Biochemist: What surface of the target does this minibinder cover?

Structural biologist: A stretch of strands and flanking loops on the large ribosomal subunit protein uL5 from Adineta steineri, with both nonpolar and charged side chains. The binder lays three helices against it.

Biochemist: The target sequence is MVTLKKLSLNICVGESGDRLTRASKILEELTGQKPSVGHAQRTIRSFGIQRNEEISVFCSVRNTLANDLLERALRIKEYRLPSKCFSEEGTFCFGIDEHIDLDGMKYDPNIGIFGMNFVVICGKSGTDNRVTKEEAILWFQNTFNGIVMKTNK

The starting binder is QSRLYLITLLPILDEFREYFSEEEYDRMLEEFIEYYLSEGGPDFNSYSEMMDYVMDFYNDFRRRR

Modelled complex:
Amino acid sequence: MVTLKKLSLNICVGESGDRLTRASKILEELTGQKPSVGHAQRTIRSFGIQRNEEISVFCSVRNTLANDLLERALRIKEYRLPSKCFSEEGTFCFGIDEHIDLDGMKYDPNIGIFGMNFVVICGKSGTDNRVTKEEAILWFQNTFNGIVMKTNK
Amino acid sequence: QSRLYLITLLPILDEFREYFSEEEYDRMLEEFIEYYLSEGGPDFNSYSEMMDYVMDFYNDFRRRR
Repeated sequence: MVTLKKLSLNICVGESGDRLTRASKILEELTGQKPSVGHAQRTIRSFGIQRNEEISVFCSVRNTLANDLLERALRIKEYRLPSKCFSEEGTFCFGIDEHIDLDGMKYDPNIGIFGMNFVVICGKSGTDNRVTKEEAILWFQNTFNGIVMKTNK
Repeated sequence: QSRLYLITLLPILDEFREYFSEEEYDRMLEEFIEYYLSEGGPDFNSYSEMMDYVMDFYNDFRRRR
């Protein structure tokens, strides 16, 4: 049986300082947990990115909180995701442009508005934790009455 | 700006790090950066477009491996 194993929330800011602090407050308000700071893992000189530069904040949630946040985020997507969002490992990803679209969040001019990414990691109970893309799609469709859109190319 | 887009897209790939050796993951990152550059550093109008872009790359990379 496929279940929600973990939901990762990430706000990429691209710089340290005040914006990073404000993004951290958003994740803390959403999750009730203190988020972690993400660091650039590589120097990419052509884009001015230095290794260990603080560029994002992230938080992983599980169980009831993860299910609640996922439902709130999927409501923004109108429960519609393209099939390309699903990986062969049964993980699926999507983003929202404005955190204030999440139910329960309010605009605060001192914080501003941030986009964010959601990474949904599915798993199975027992010793075999492997989930396929098809199983994750079916889980999304059955659990949320979700629609998987075919990608036109 | 291309820097902000790239900084946004790379952490998404990090969620898949556990499925690769360190060398394979480094190669994936290098290939993604070149993939982005070869298209002239495309712009995006939404987080949905950015997620679609990185997931297209990841799924293609994964299929080849």

What kind of evidence do we have?

Structural biologist: All structures and outcomes here are computed from a model of the interface, and none is measured. Each mutant is compared with the baseline, the best design so far.

Biochemist: In the binder's first helix, Thr8 rests against the target's Cys12. What does Thr8 to Ser do?

Structural biologist: It is predicted to be neutral. Serine still reaches Cys12, so the methyl group seems dispensable. The baseline keeps threonine.

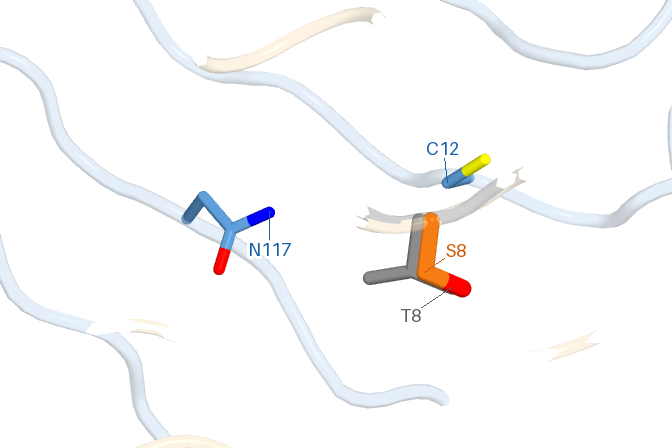
Thr8 to Ser beside the target's Cys12 and Asn117, with the old side chain gray, the new one orange and target residues blue. Throughout, dashed lines are the polar contacts of just the one model drawn; the description keeps to bonds found in a majority of the models.

Biochemist: Leu37, in the second helix, lies against the target's Phe47. What about Leu37 to Lys?

Structural biologist: Predicted affinity increases, and this becomes the baseline. Lysine keeps the Phe47 contact and adds a hydrogen bond to the target's Ser46. Its long hydrocarbon stem probably stands in for leucine while its tip finds a polar partner.

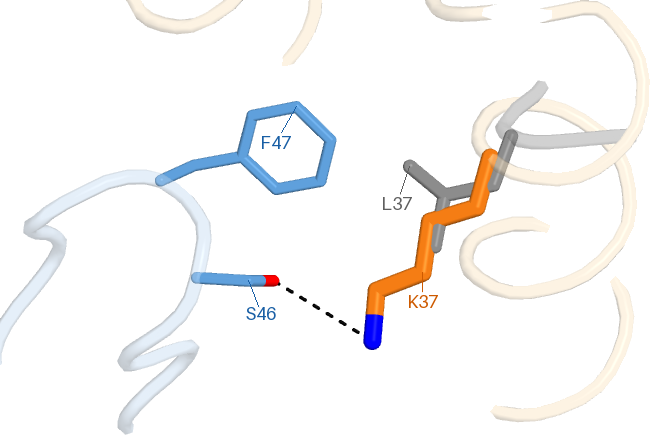
Leu37 to Lys, with the target's Ser46 and Phe47.

Biochemist: Glu15, in the first helix, touches the target's Val119. And Glu15 to Phe?

Structural biologist: Predicted binding is about the same, so glutamate stays. The ring meets the target's Ser8 and Asn10 as well as Val119, but broader contact brings no evident benefit.

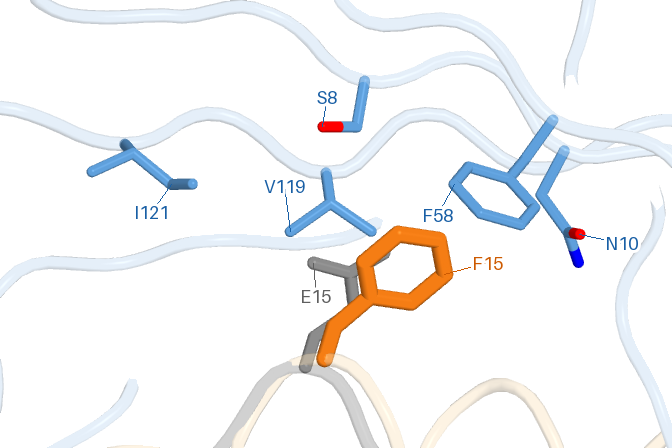
Glu15 to Phe near the target's Ser8, Asn10 and Val119.

Biochemist: In the third helix, Asp56 forms a salt bridge with the target's Lys84. How does Asp56 to His fare?

Structural biologist: Predicted affinity is essentially unchanged, and the baseline stands. Histidine makes no steady contact with the target, suggesting that the bridge contributes little.

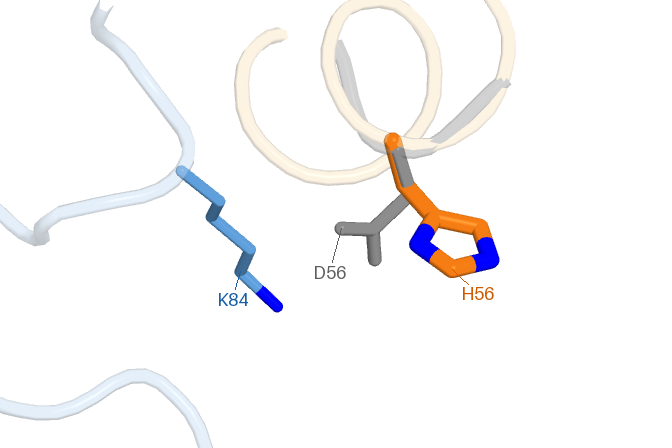
Asp56 to His beside the target's Lys84.

Biochemist: Nearby, Tyr58 lies against the target's Ser87 and Glu89, hydrogen bonding to the latter. What happens with Tyr58 to Glu?

Structural biologist: The mutant is predicted to bind far more weakly and is dropped. The ring's contacts vanish, and a negative charge now sits near Glu89. Lost packing and repulsion probably both matter.

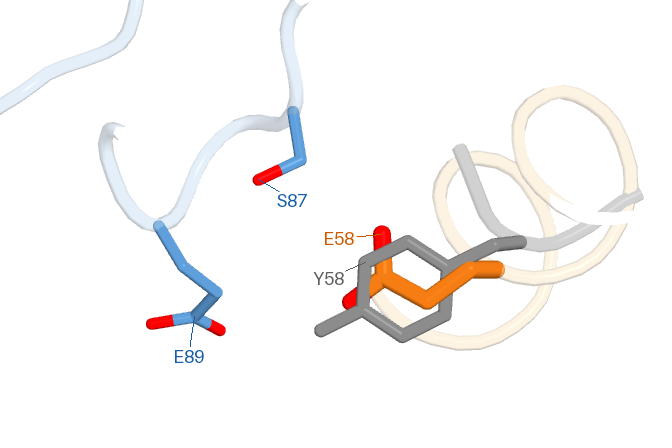
Tyr58 to Glu, with the target's Ser87 and Glu89.

Biochemist: One turn along, Arg62 makes a salt bridge with that same Glu89. What of Arg62 to Lys?

Structural biologist: This is a better predicted binder and the new baseline. Lysine bridges to both Glu88 and Glu89 of the target, so it may fit the acidic pair better. Elsewhere, the binder's Glu15 gains a hydrogen bond to the target's Ser8.

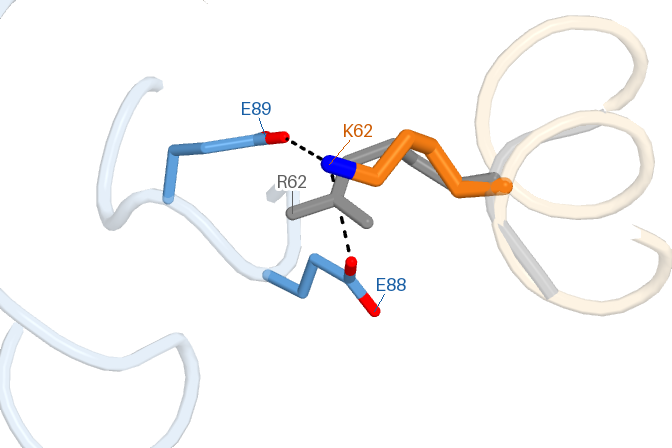
Arg62 to Lys beside the target's Glu88 and Glu89.

Biochemist: Met51, also in the third helix, contacts the target's Phe94 and Asn117. How about Met51 to Leu?

Structural biologist: Predicted affinity decreases, so methionine remains. Leucine touches the target's Cys93 and Phe94 but misses Asn117. Its shorter, branched shape may fit less well.

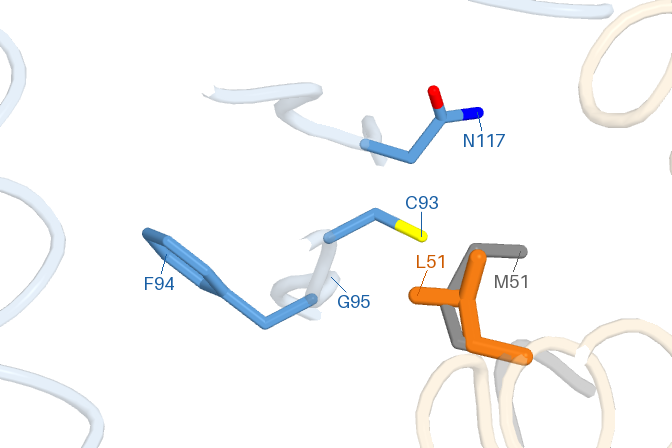
Met51 to Leu among the target's Cys93, Phe94 and Asn117.

Biochemist: Suppose Met51 to Asp comes together with Leu4 to Met. Leu4, in the first helix, only grazes the target's Val13 and Gly14.

Structural biologist: The pair is predicted to be neutral, and neither is kept. Met4 settles against the target's Cys12, Val13 and Gly14. Asp51 also touches Cys93 and Phe94 and misses Asn117, but it hydrogen bonds to the backbone of the target's Gly95. These gains might offset a loss, though the two substitutions cannot be separated.

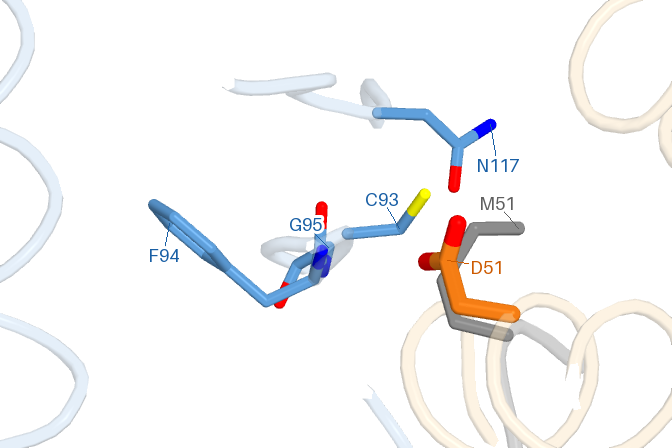
Met51 to Asp, with the target's Cys93, Phe94, Gly95 and Asn117.

Biochemist: Tyr47, in the third helix, spreads over the target's Gly95 to Asp97 and Gly115 to Asn117, and its backbone hydrogen bonds to Asp97. What does Tyr47 to Asn give?

Structural biologist: It is predicted to bind more tightly and is carried forward. Asparagine covers less surface but keeps the Asp97 bond and adds one to the backbone of the target's Ile96. The binder's Ser48 also bonds to the Gly95 backbone. This patch appears to value polar pairing over bulk.

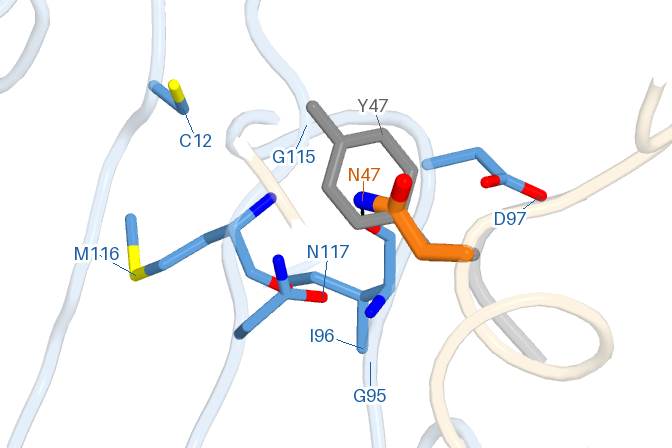
Tyr47 to Asn near the target's Gly95, Ile96, Asp97 and Asn117.

Biochemist: Ile7, in the first helix, nestles among the target's Cys12, Gly14, Ile49 and Ile55. And Ile7 to Trp?

Structural biologist: That is a much poorer predicted binder, so isoleucine stays. Tryptophan retains both isoleucine contacts but trades Cys12 and Gly14 for the target's Ala40 and Glu53. The new backbone bonds from the binder's Asn47 and Ser48 also disappear, so the large ring may shift how the binder sits.

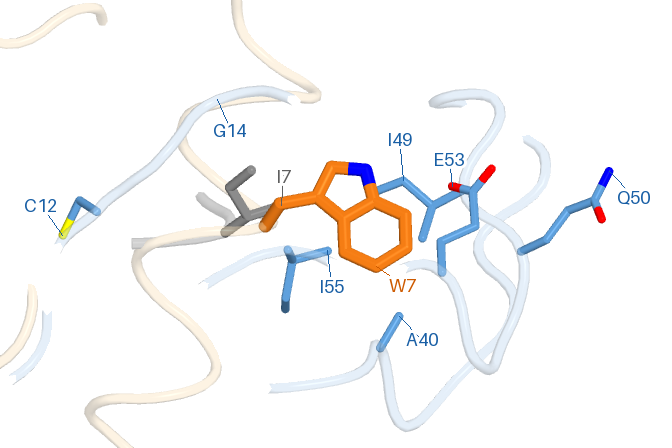
Ile7 to Trp among the target's Cys12, Gly14, Ala40, Ile49, Glu53 and Ile55.

Biochemist: Back to Glu15, which now bonds to the target's Ser8 and touches Val119. What about Glu15 to Arg?

Structural biologist: The substitution is predicted to be deleterious and is set aside. Arginine reaches the target's Phe58 and Val119 but loses the Ser8 bond. Phenylalanine was tolerated without that bond in an earlier baseline, so arginine's length or charge may also count.

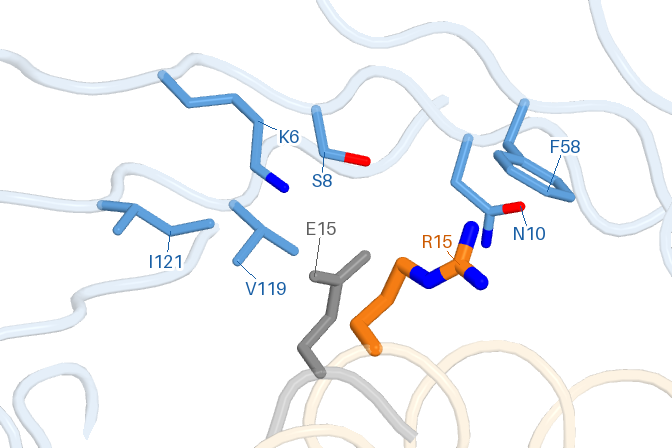
Glu15 to Arg, with the target's Lys6, Ser8, Phe58 and Val119.

Biochemist: Leu6, in the first helix, sits against the target's Phe47 and Ile49. How does Leu6 to Lys compare?

Structural biologist: Predicted affinity decreases sharply, and leucine is retained. Lysine keeps only Phe47, while the binder's Lys37 loses its bond to the target's Ser46. A charge is probably costly within this nonpolar cluster.

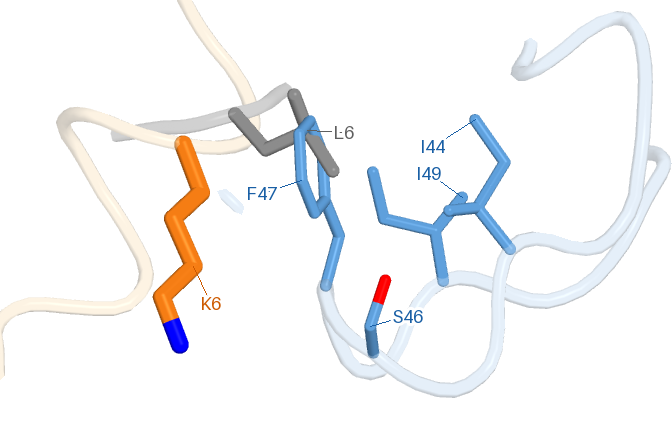
Leu6 to Lys beside the target's Ile44, Phe47 and Ile49.

Biochemist: Asn59, in the third helix, hydrogen bonds to the backbone of the target's Lys84 and Phe86. What follows from Asn59 to Asp?

Structural biologist: Far weaker predicted binding, so the baseline holds. Aspartate loses both bonds and merely brushes Lys84. Despite its similar shape, it cannot donate hydrogen bonds as an amide does, which likely explains the drop.

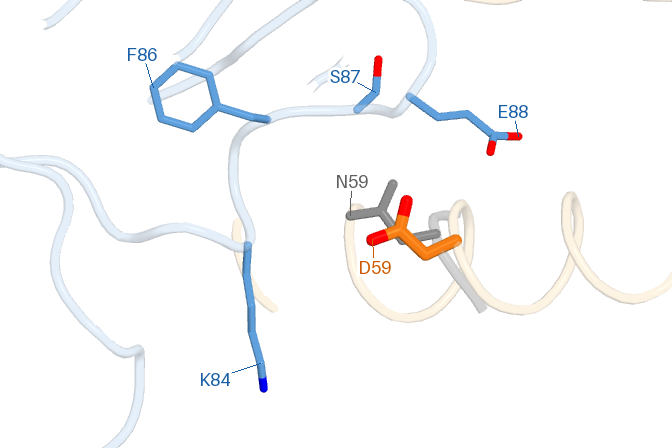
Asn59 to Asp near the target's Lys84 and Phe86.

Biochemist: Leu10, in the first helix, makes only glancing contact with the target's Ile44. And Leu10 to Val?

Structural biologist: It is inferior by the score and goes no further. Valine has no steady target contact, but so small a loss hardly explains the result. Valine's lower preference for helices could contribute.

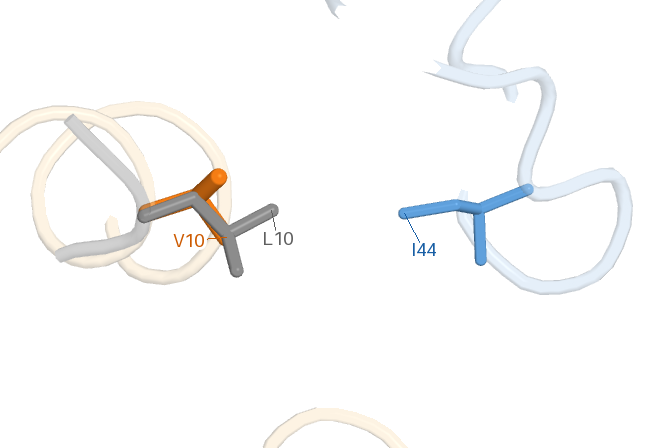
Leu10 to Val beside the target's Ile44.

Biochemist: The binder's own Ser46, in the loop before the third helix, just skims the target's Asp97. What does Ser46 to Pro do?

Structural biologist: It is predicted to be strongly deleterious, so serine stays. Proline skims Asp97 too, but the binder's adjacent Asn47 loses its bond to the target's Ile96 and its contact with Asn117. The rigid ring may disturb the start of the helix.

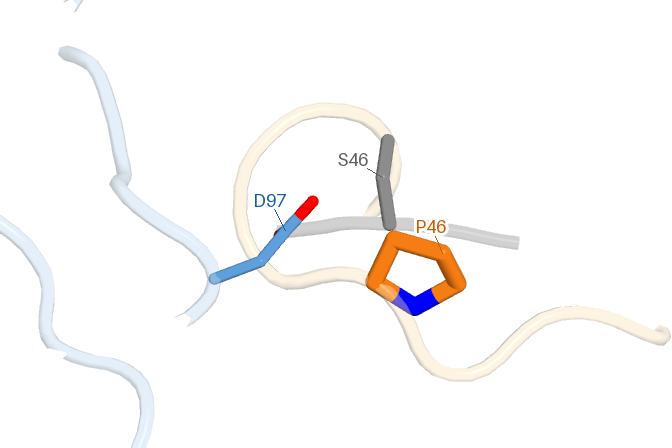
Ser46 to Pro next to the target's Asp97.

Biochemist: Lys62 bridges to the target's Glu88 and Glu89. What about Lys62 to Leu?

Structural biologist: Predicted affinity decreases greatly, and lysine is kept. Leucine touches Glu89 but can form neither salt bridge. Alongside the arginine result, this suggests that both positive charge and its placement matter.

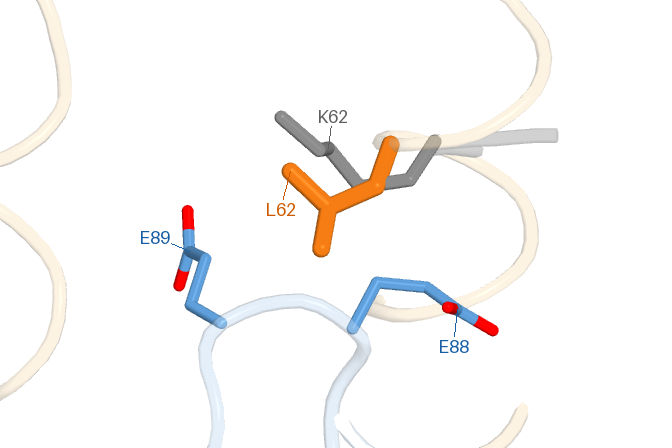
Lys62 to Leu, with the target's Glu88 and Glu89.

Biochemist: Take Pro11 to Thr with Glu15 to His, both in the first helix. Pro11 hardly reaches the target's Asn10, while Glu15 bonds to Ser8 and contacts Val119.

Structural biologist: Together they are predicted to be beneficial, and both enter the baseline. Thr11 rests on the target's Cys12, and His15 preserves the Ser8 bond and Val119 contact. Removing proline may ease the helix, but neither substitution can be credited alone.

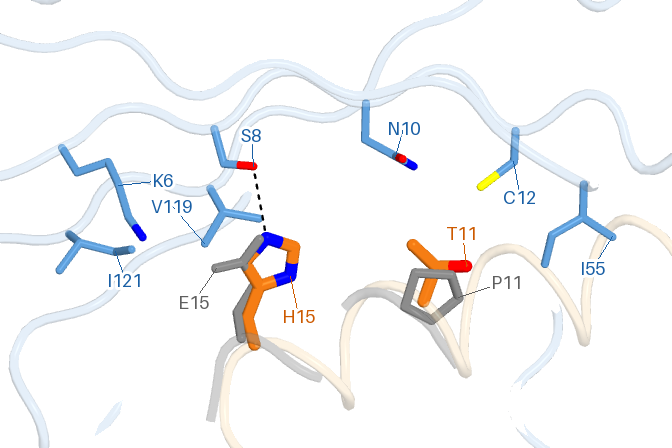
Pro11 to Thr and Glu15 to His near the target's Ser8, Asn10, Cys12 and Val119.

Biochemist: Which design is best overall?

Structural biologist: That last mutant, which combines Thr11, His15, Lys37, Asn47 and Lys62. It has a confidently modelled interface and is predicted to bind far more tightly than the starting design.

Its sequence is QSRLYLITLLTILDHFREYFSEEEYDRMLEEFIEYYKSEGGPDFNSNSEMMDYVMDFYNDFKRRR

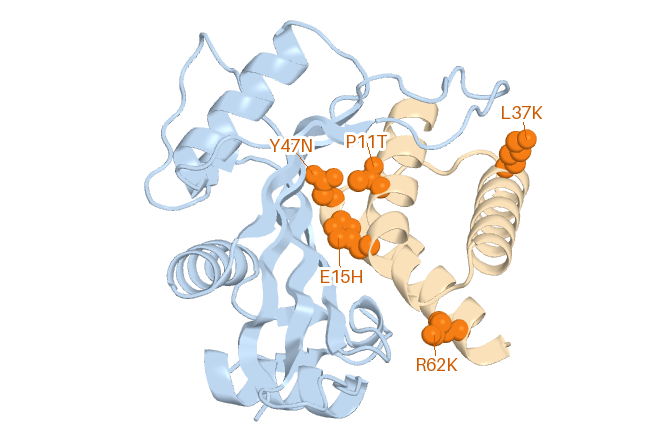
The final complex, with the target pale blue, the binder pale orange and side chains that differ from the start as orange spheres.

Biochemist: So what does this target want from a binder?

Structural biologist: The predictions favor aliphatic side chains at binder positions 6 and 7 against the target's Phe47, Ile49 and Ile55, with Lys37 reaching the target's Ser46 alongside. In the third helix, they favor amides at 47 and 59 for bonding to target backbone, methionine over leucine at 51, and Tyr58 and Lys62 facing the target's acidic loop. Thr11 and His15 are favored as a pair, while positions 8 and 56 tolerate the changes tried.

They argue against lysine at 6, a bulky ring at 7, valine at 10, arginine at 15 and proline at 46. Near the target's Glu88 and Glu89, they disfavor acids at binder positions 58 and 59, and giving up the positive charge at 62.